# Swaps in a minibinder against a Savagea serpentis restriction endonuclease

The target is a restriction endonuclease from Savagea serpentis.

Target sequence: MDMGMDQVDQMSGREFEEWVAQLYRKLGYTVQLTPQSNDFGADLIVKREGKMSAIQTKRYKNKVGVKAVQEIVAAKPHYKAHEAFVVTNNYFTAPAQKLAKANGVILIDRDGIMKMHRTIKK

Starting binder sequence: SELTPDEQLDEMEKALKELAEKSDEEDAEDYKELLKELRARRKEAKKKGEMHSPEFLSFLKQMKEFLKDQ

Structure prediction before any mutation:
Amino acid sequence: MDMGMDQVDQMSGREFEEWVAQLYRKLGYTVQLTPQSNDFGADLIVKREGKMSAIQTKRYKNKVGVKAVQEIVAAKPHYKAHEAFVVTNNYFTAPAQKLAKANGVILIDRDGIMKMHRTIKK
Amino acid sequence: SELTPDEQLDEMEKALKELAEKSDEEDAEDYKELLKELRARRKEAKKKGEMHSPEFLSFLKQMKEFLKDQ
């Protein structure tokens, strides 16, 4: 039985991080969870085909704002990542979307997570 | 001709204030957060004499790009 977004919305932040990590593993990534303390603005480091991505996850009841984007921008050089992502069970504010575009940050919202999940189930 | 970093920052702060005033609650809070961060980085760069460092000029360029499509 597939997990619905209602179940995802009830996860703790840590459970959501682990659930997103499993989505990336099933897509063929090597996944490392960052330490809970001193994470330097990323929750996951993922690798595939020689490329490394820093990922911040946000399980929120409200839209995700610019702060999440700013945090992952700062994390990218620390982890020497090629790409930076913010992944949420929710949606992003307009300023967050514009800031991400200006900084080359890839945003995966609720619709994007559902698409990833459907891709894996095939 | 071209604006100094301080003049650019003045224009950016004004633009962020105006965006916060005209936006709904969730967007306005984000513009206020950006304004707070801009002011903090401006103050630190001035204190350290780094208003023309490559890192700070890159930050200014990124903020100009962000504000360009507002």

Every structure here is computed, and every effect comes from comparing modelled interfaces, with nothing measured in the laboratory.

## K17E

What happens when Lys17, a residue in the binder's first helix with no lasting target contact, becomes glutamate?

Predicted affinity is essentially unchanged. Glu17 does not engage the target either, which probably explains why reversing the charge matters so little. The starting design remains the template, the design on which swaps are made and against which they are judged.

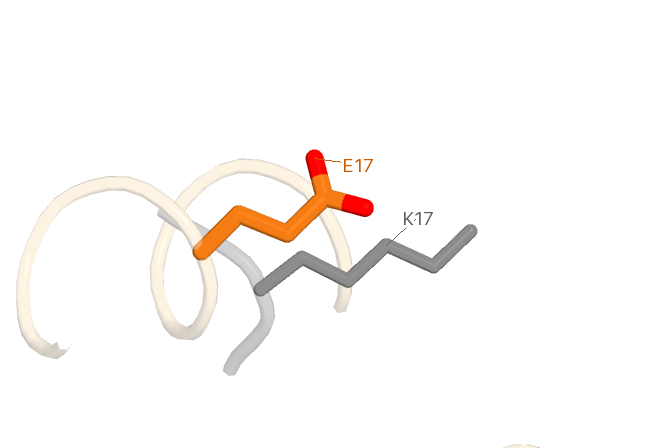
K17E, with the old side chain in gray and the new in orange; target residues, otherwise blue, are too distant to appear. Only one of the repeated predictions is pictured each time, with dashes for its possible hydrogen bonds; the text goes by what most predictions agree on, which may be fewer bonds.

## D30Y

Asp30, in binder helix 2, nestles against the target's Gly65, Val66, Thr93 and Pro95, hydrogen bonding to Thr93 and the Val66 backbone. How does tyrosine fare there?

The swap brings a large predicted loss. The variant cannot be placed reliably on the target, so its contacts are unknown. A bulky ring probably cannot fit where the short aspartate makes its hydrogen bonds.

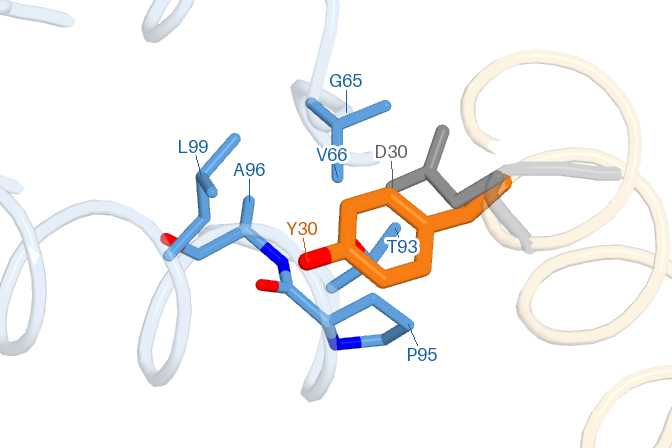
D30Y overlaid on the template's pose, among target residues including Gly65, Val66, Thr93 and Pro95.

## E65V

What does valine do in place of Glu65, which rests on the target's Ala102 from binder helix 3?

It is strongly favored by the calculation, and this variant becomes the template. Val65 still meets Ala102, whose methyl group likely suits a nonpolar neighbor better than a charged one. Elsewhere, binder Glu26 reaches target Thr93 and binder Leu34 reaches target Gln70, while hydrogen bonds to the target's Ala94 and Lys98 disappear.

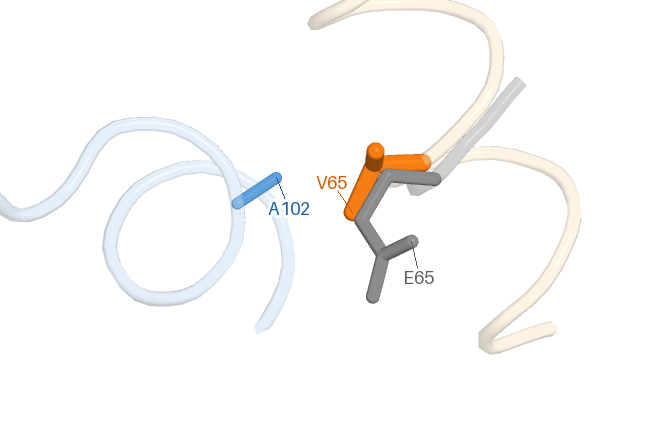
E65V beside target Ala102.

## V65T

Can threonine stand in for the binder's Val65 against target Ala102?

This swap is expected to reduce affinity sharply. Thr65 keeps the contact, but binder Glu26 loses a salt bridge to target Lys63, and binder Leu34 leaves target Gln70. Threonine is shaped much like valine, so its polar hydroxyl is the likely liability.

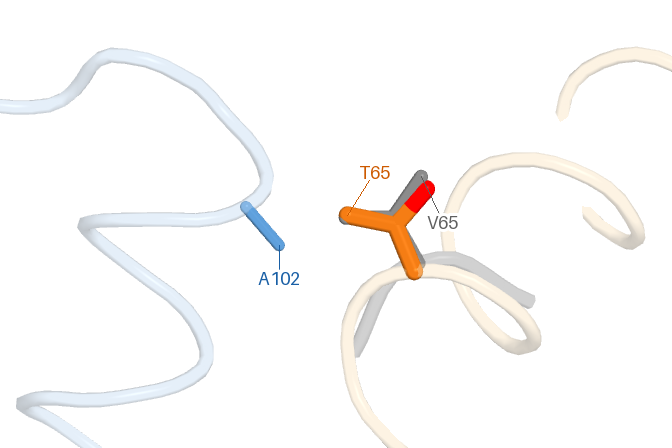
V65T next to target Ala102.

## E29A

Glu29 sits in binder helix 2 without a persistent target partner. What if it is shortened to alanine?

The calculation strongly disfavors the variant. Ala29 has no partner either, yet in helix 3 the binder's Gln62 and Val65 part from the target's Asn103 and Ala102, respectively. Contacts at position 29 itself do not explain the result.

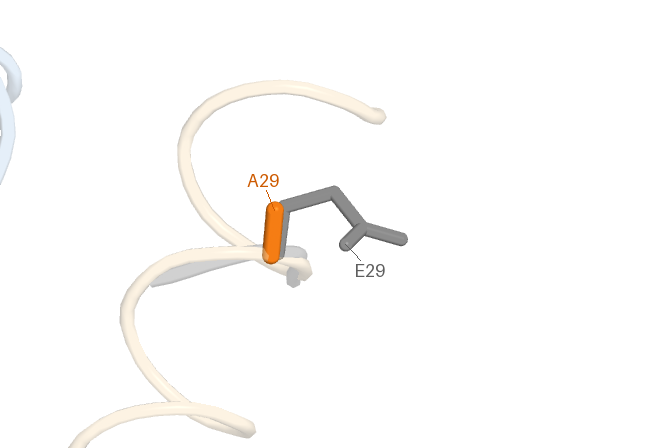
E29A, with no target residue near enough to show.

## E26Y

In binder helix 2, Glu26 forms a salt bridge with target Lys63 and also touches target Thr93. What follows from making it tyrosine?

The prediction hardly moves, and the template keeps Glu26. Tyr26 holds no consistent contact with the target, which suggests that the salt bridge is dispensable.

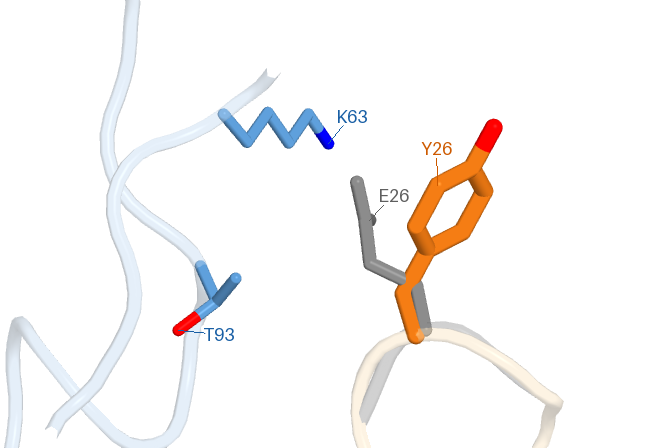
E26Y with target Lys63 and Thr93.

## Y31M

How does methionine compare with Tyr31, which lies against target Pro95 from binder helix 2?

The result is a predicted loss. Met31 still reaches Pro95, but binder Glu26 loses its salt bridge and binder Leu34 its contact with target Gln70. A flexible chain may cover the proline less well than a flat aromatic ring does.

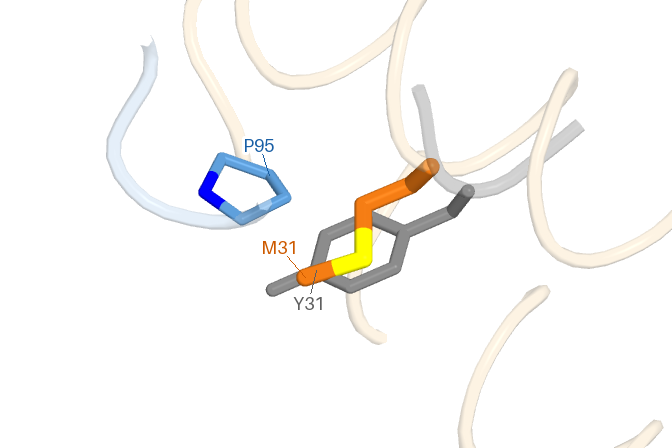
Y31M against target Pro95.

## F66Y

Phe66, in binder helix 3, sits among the target's Pro95, Lys98 and Leu99. What does adding a hydroxyl to make tyrosine do?

Affinity is expected to fall steeply. Tyr66 stays against Lys98 and Leu99 but trades its packing with Pro95 for a hydrogen bond to that residue's backbone. The new bond apparently does not repay the cost of fitting a polar group into a largely nonpolar patch.

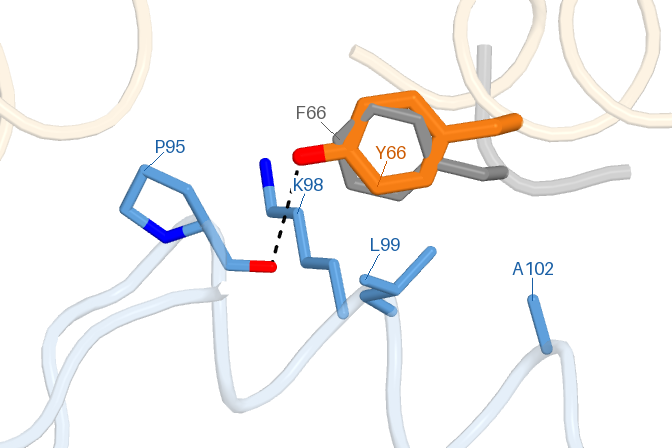
F66Y amid target Pro95, Lys98, Leu99 and Ala102.

## Y31N

What if the binder's Tyr31, resting on target Pro95, becomes asparagine?

The swap is disfavored by the calculation. Asn31 retains the Pro95 contact, and binder Asp69 gains a salt bridge with target Lys101, while binder Leu34 slips off target Gln70. A small polar amide probably offers the proline less useful surface than a ring.

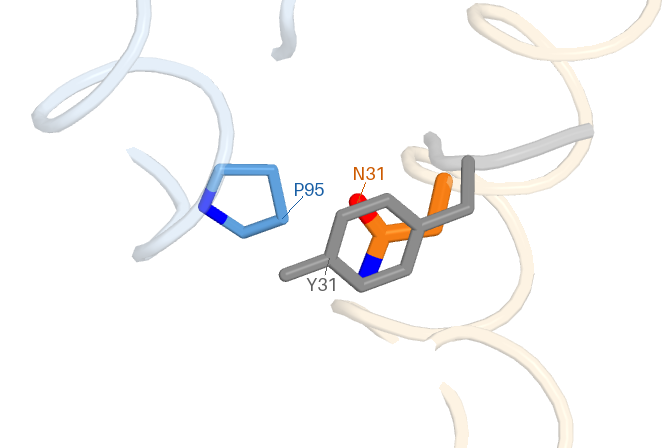
Y31N beside target Pro95.

## L34E

Leu34, in binder helix 2, touches the target's Val66 and Gln70. How is glutamate received here?

A large loss is predicted, and no dependable arrangement of the complex emerges. The likely cause is that a charge now faces the hydrophobic Val66, where it would have to shed water with little in return.

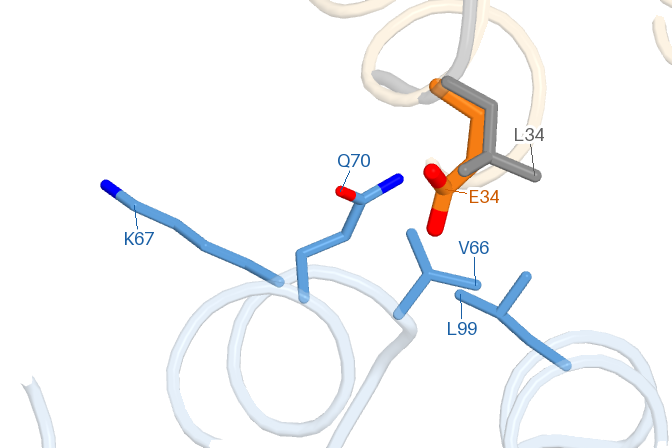
L34E overlaid on the template's pose, with target Val66, Lys67, Gln70 and Leu99.

## D30S

What comes of putting serine in place of the binder's Asp30, which hydrogen bonds to target Val66 and Thr93 and touches Gly65 and Pro95?

The variant is heavily disfavored by the calculation. Ser30 preserves the hydrogen bonds and stays against Val66 and Pro95, but no longer packs with Gly65 or Thr93. Hydrogen bonding alone seems insufficient, and aspartate's fuller shape or its charge may also count.

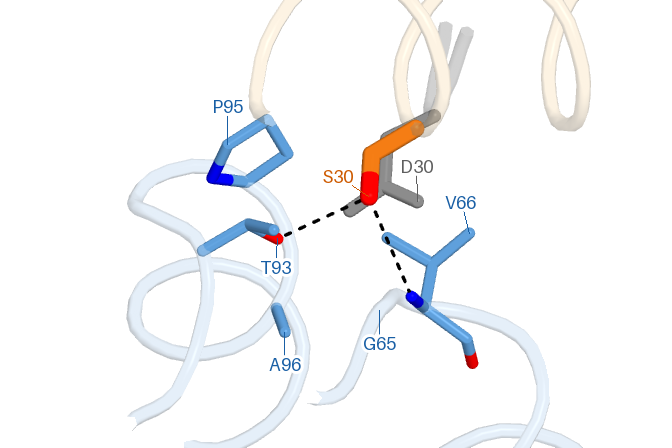
D30S with target Gly65, Val66, Thr93, Pro95 and Ala96.

## D69Y

Near the end of binder helix 3, Asp69 only grazes the target's Lys98 and Lys101. What is the effect of tyrosine?

It produces a large predicted loss. Tyr69 settles against target Lys101 and Ala102, but in helix 2 the binder's Glu33 and Leu34 lose touch with target Val66 and Gln70, respectively. The added bulk may shift the binder, making local contacts at the expense of others.

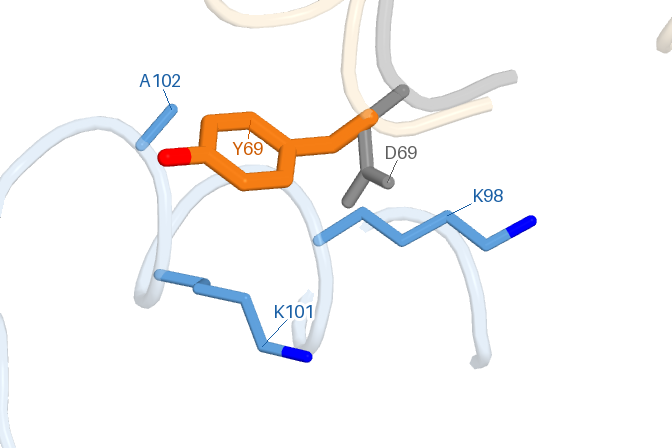
D69Y near target Lys98, Lys101 and Ala102.

## Y31G

How does the design respond when Tyr31, a binder contact for target Pro95, becomes glycine?

Modelled affinity drops greatly, and the binder's position on the target becomes uncertain. Glycine leaves no side chain to cover Pro95, and its flexibility may also loosen helix 2.

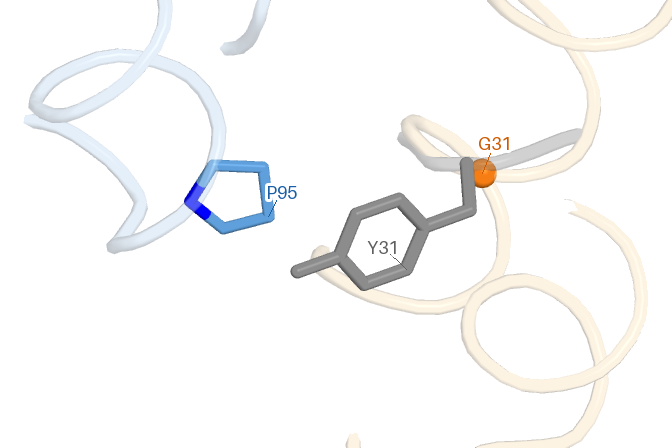
Y31G with target Pro95.

## D69W

What does tryptophan do in place of the binder's Asp69, which brushes target Lys98 and Lys101?

It is expected to reduce affinity substantially. Trp69 finds no stable partner, binder Glu33 comes away from target Val66, and the salt bridge to target Lys63 is lost. As with tyrosine, a large ring here may disturb how the binder sits, or the acid may be missed near the two lysines.

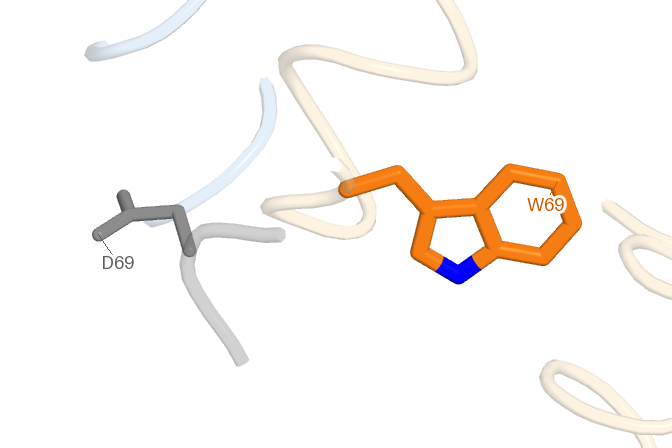
D69W, with the template laid onto the variant's pose and no target residue within drawing range.

## Y31S

Can serine take over from the binder's Tyr31 at target Pro95?

The calculation disfavors it strongly and yields no trustworthy placement of the binder. Serine has a hydroxyl but no ring, which points to the ring as the useful part of tyrosine.

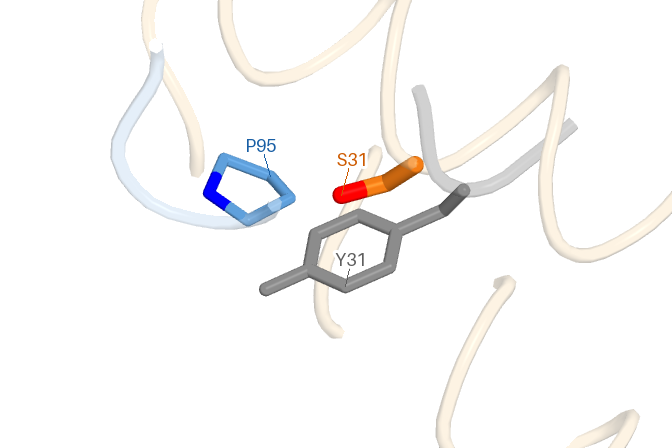
Y31S next to target Pro95.

## E33Q

Glu33, in binder helix 2, leans on target Val66. What happens with its neutral counterpart, glutamine?

This is a predicted loss. Gln33 keeps no regular target contact, and binder Leu34 separates from target Gln70. Glutamate may benefit from attraction to the target's nearby Lys67, although no salt bridge between them is seen.

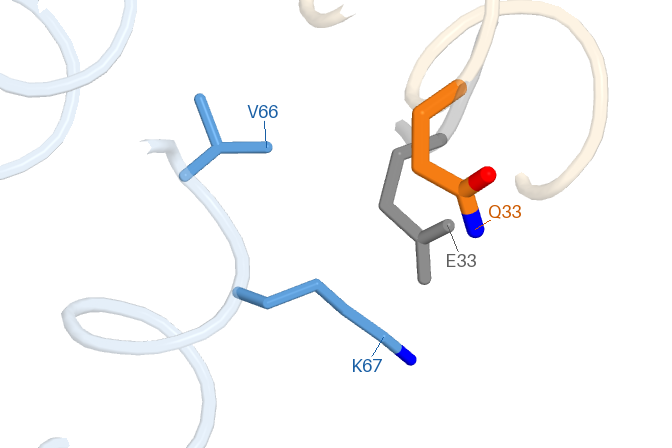
E33Q with target Val66 and Lys67.

## Y31F

How does phenylalanine compare with the binder's Tyr31 against target Pro95?

The swap gives a predicted gain and joins Val65 in the template. Phe31 stays on Pro95, and binder Glu37 gains a hydrogen bond to target Gln70. Taken with methionine, asparagine, glycine and serine, this suggests that the site prefers an aromatic ring, best without a polar tip.

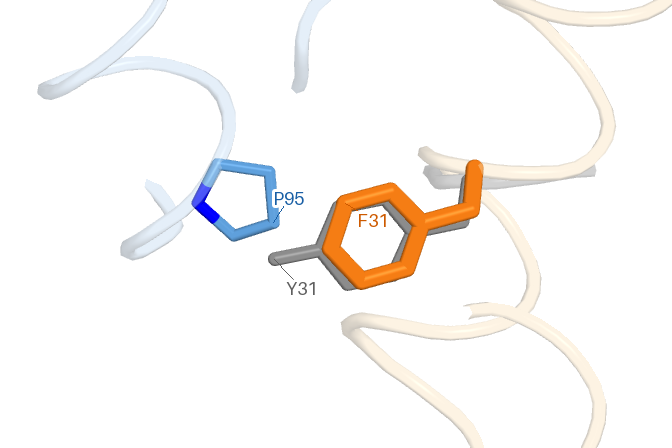
Y31F against target Pro95.

## Q62R

Gln62, in binder helix 3, touches target Asn103. What changes with arginine?

Arginine is expected to enhance affinity, so the template takes it on. Arg62 keeps the contact and adds a hydrogen bond to Asn103. Its longer reach and hydrogen-donating tip probably suit this polar part of the target.

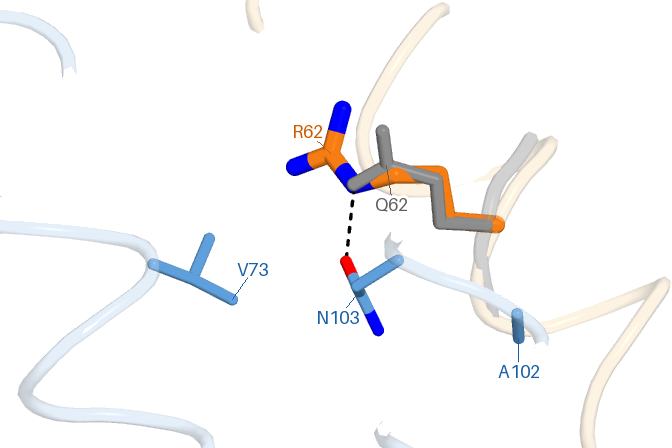
Q62R with target Val73, Ala102 and Asn103.

## D30N

The binder's Asp30 touches target Gly65, Val66 and Pro95 and hydrogen bonds to Thr93 and the Val66 backbone. What does the similarly sized asparagine do?

It is disfavored by the calculation, and Asp30 stays. Asn30 keeps the hydrogen bonds and packs against Thr93, but loses Gly65. Since the shapes are so alike, the charged carboxylate probably matters, perhaps as a stronger hydrogen bond acceptor.

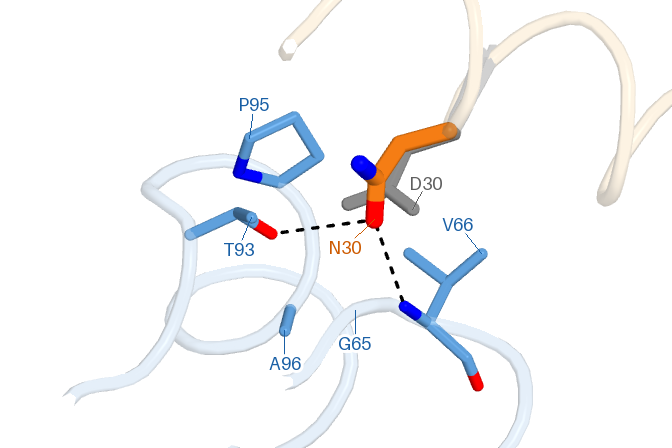
D30N among target Gly65, Val66, Thr93, Pro95 and Ala96.

## E65V/Y31F/Q62R

Which design comes out best overall?

It is E65V/Y31F/Q62R, with a large predicted gain over the starting binder and a confidently modelled interface.

Final sequence: SELTPDEQLDEMEKALKELAEKSDEEDAEDFKELLKELRARRKEAKKKGEMHSPEFLSFLKRMKVFLKDQ

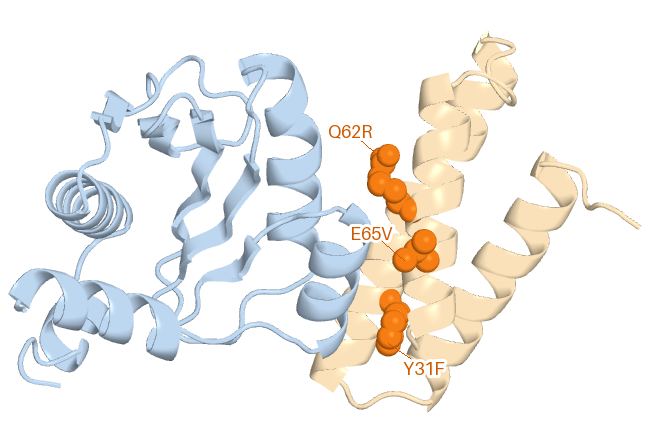
The whole E65V/Y31F/Q62R complex, with the target in pale blue, the binder in pale orange and the swapped side chains as orange spheres.

## What does this target want from a binder?

The predictions favor a nonpolar core, supplied by binder helices 2 and 3, with a closely fitted polar anchor. That anchor is Asp30, bonded to the target's Thr93 and Val66 backbone and preferred over asparagine, serine and tyrosine. In the core, they favor Phe31 on target Pro95, Leu34 against target Val66, Gln70 and Leu99, Val65 on target Ala102, and Phe66 among target Pro95, Lys98 and Leu99. Alongside it, they favor arginine at binder position 62 to hydrogen bond with target Asn103.

They disfavor hydroxyl groups at binder positions 31, 65 and 66, loss of the ring at 31, an acid at 34 and large aromatics at 69. They also favor keeping the binder's Glu33 and Glu29, the latter for reasons its contacts leave unclear, while positions 17 and 26 each tolerate the one swap tried.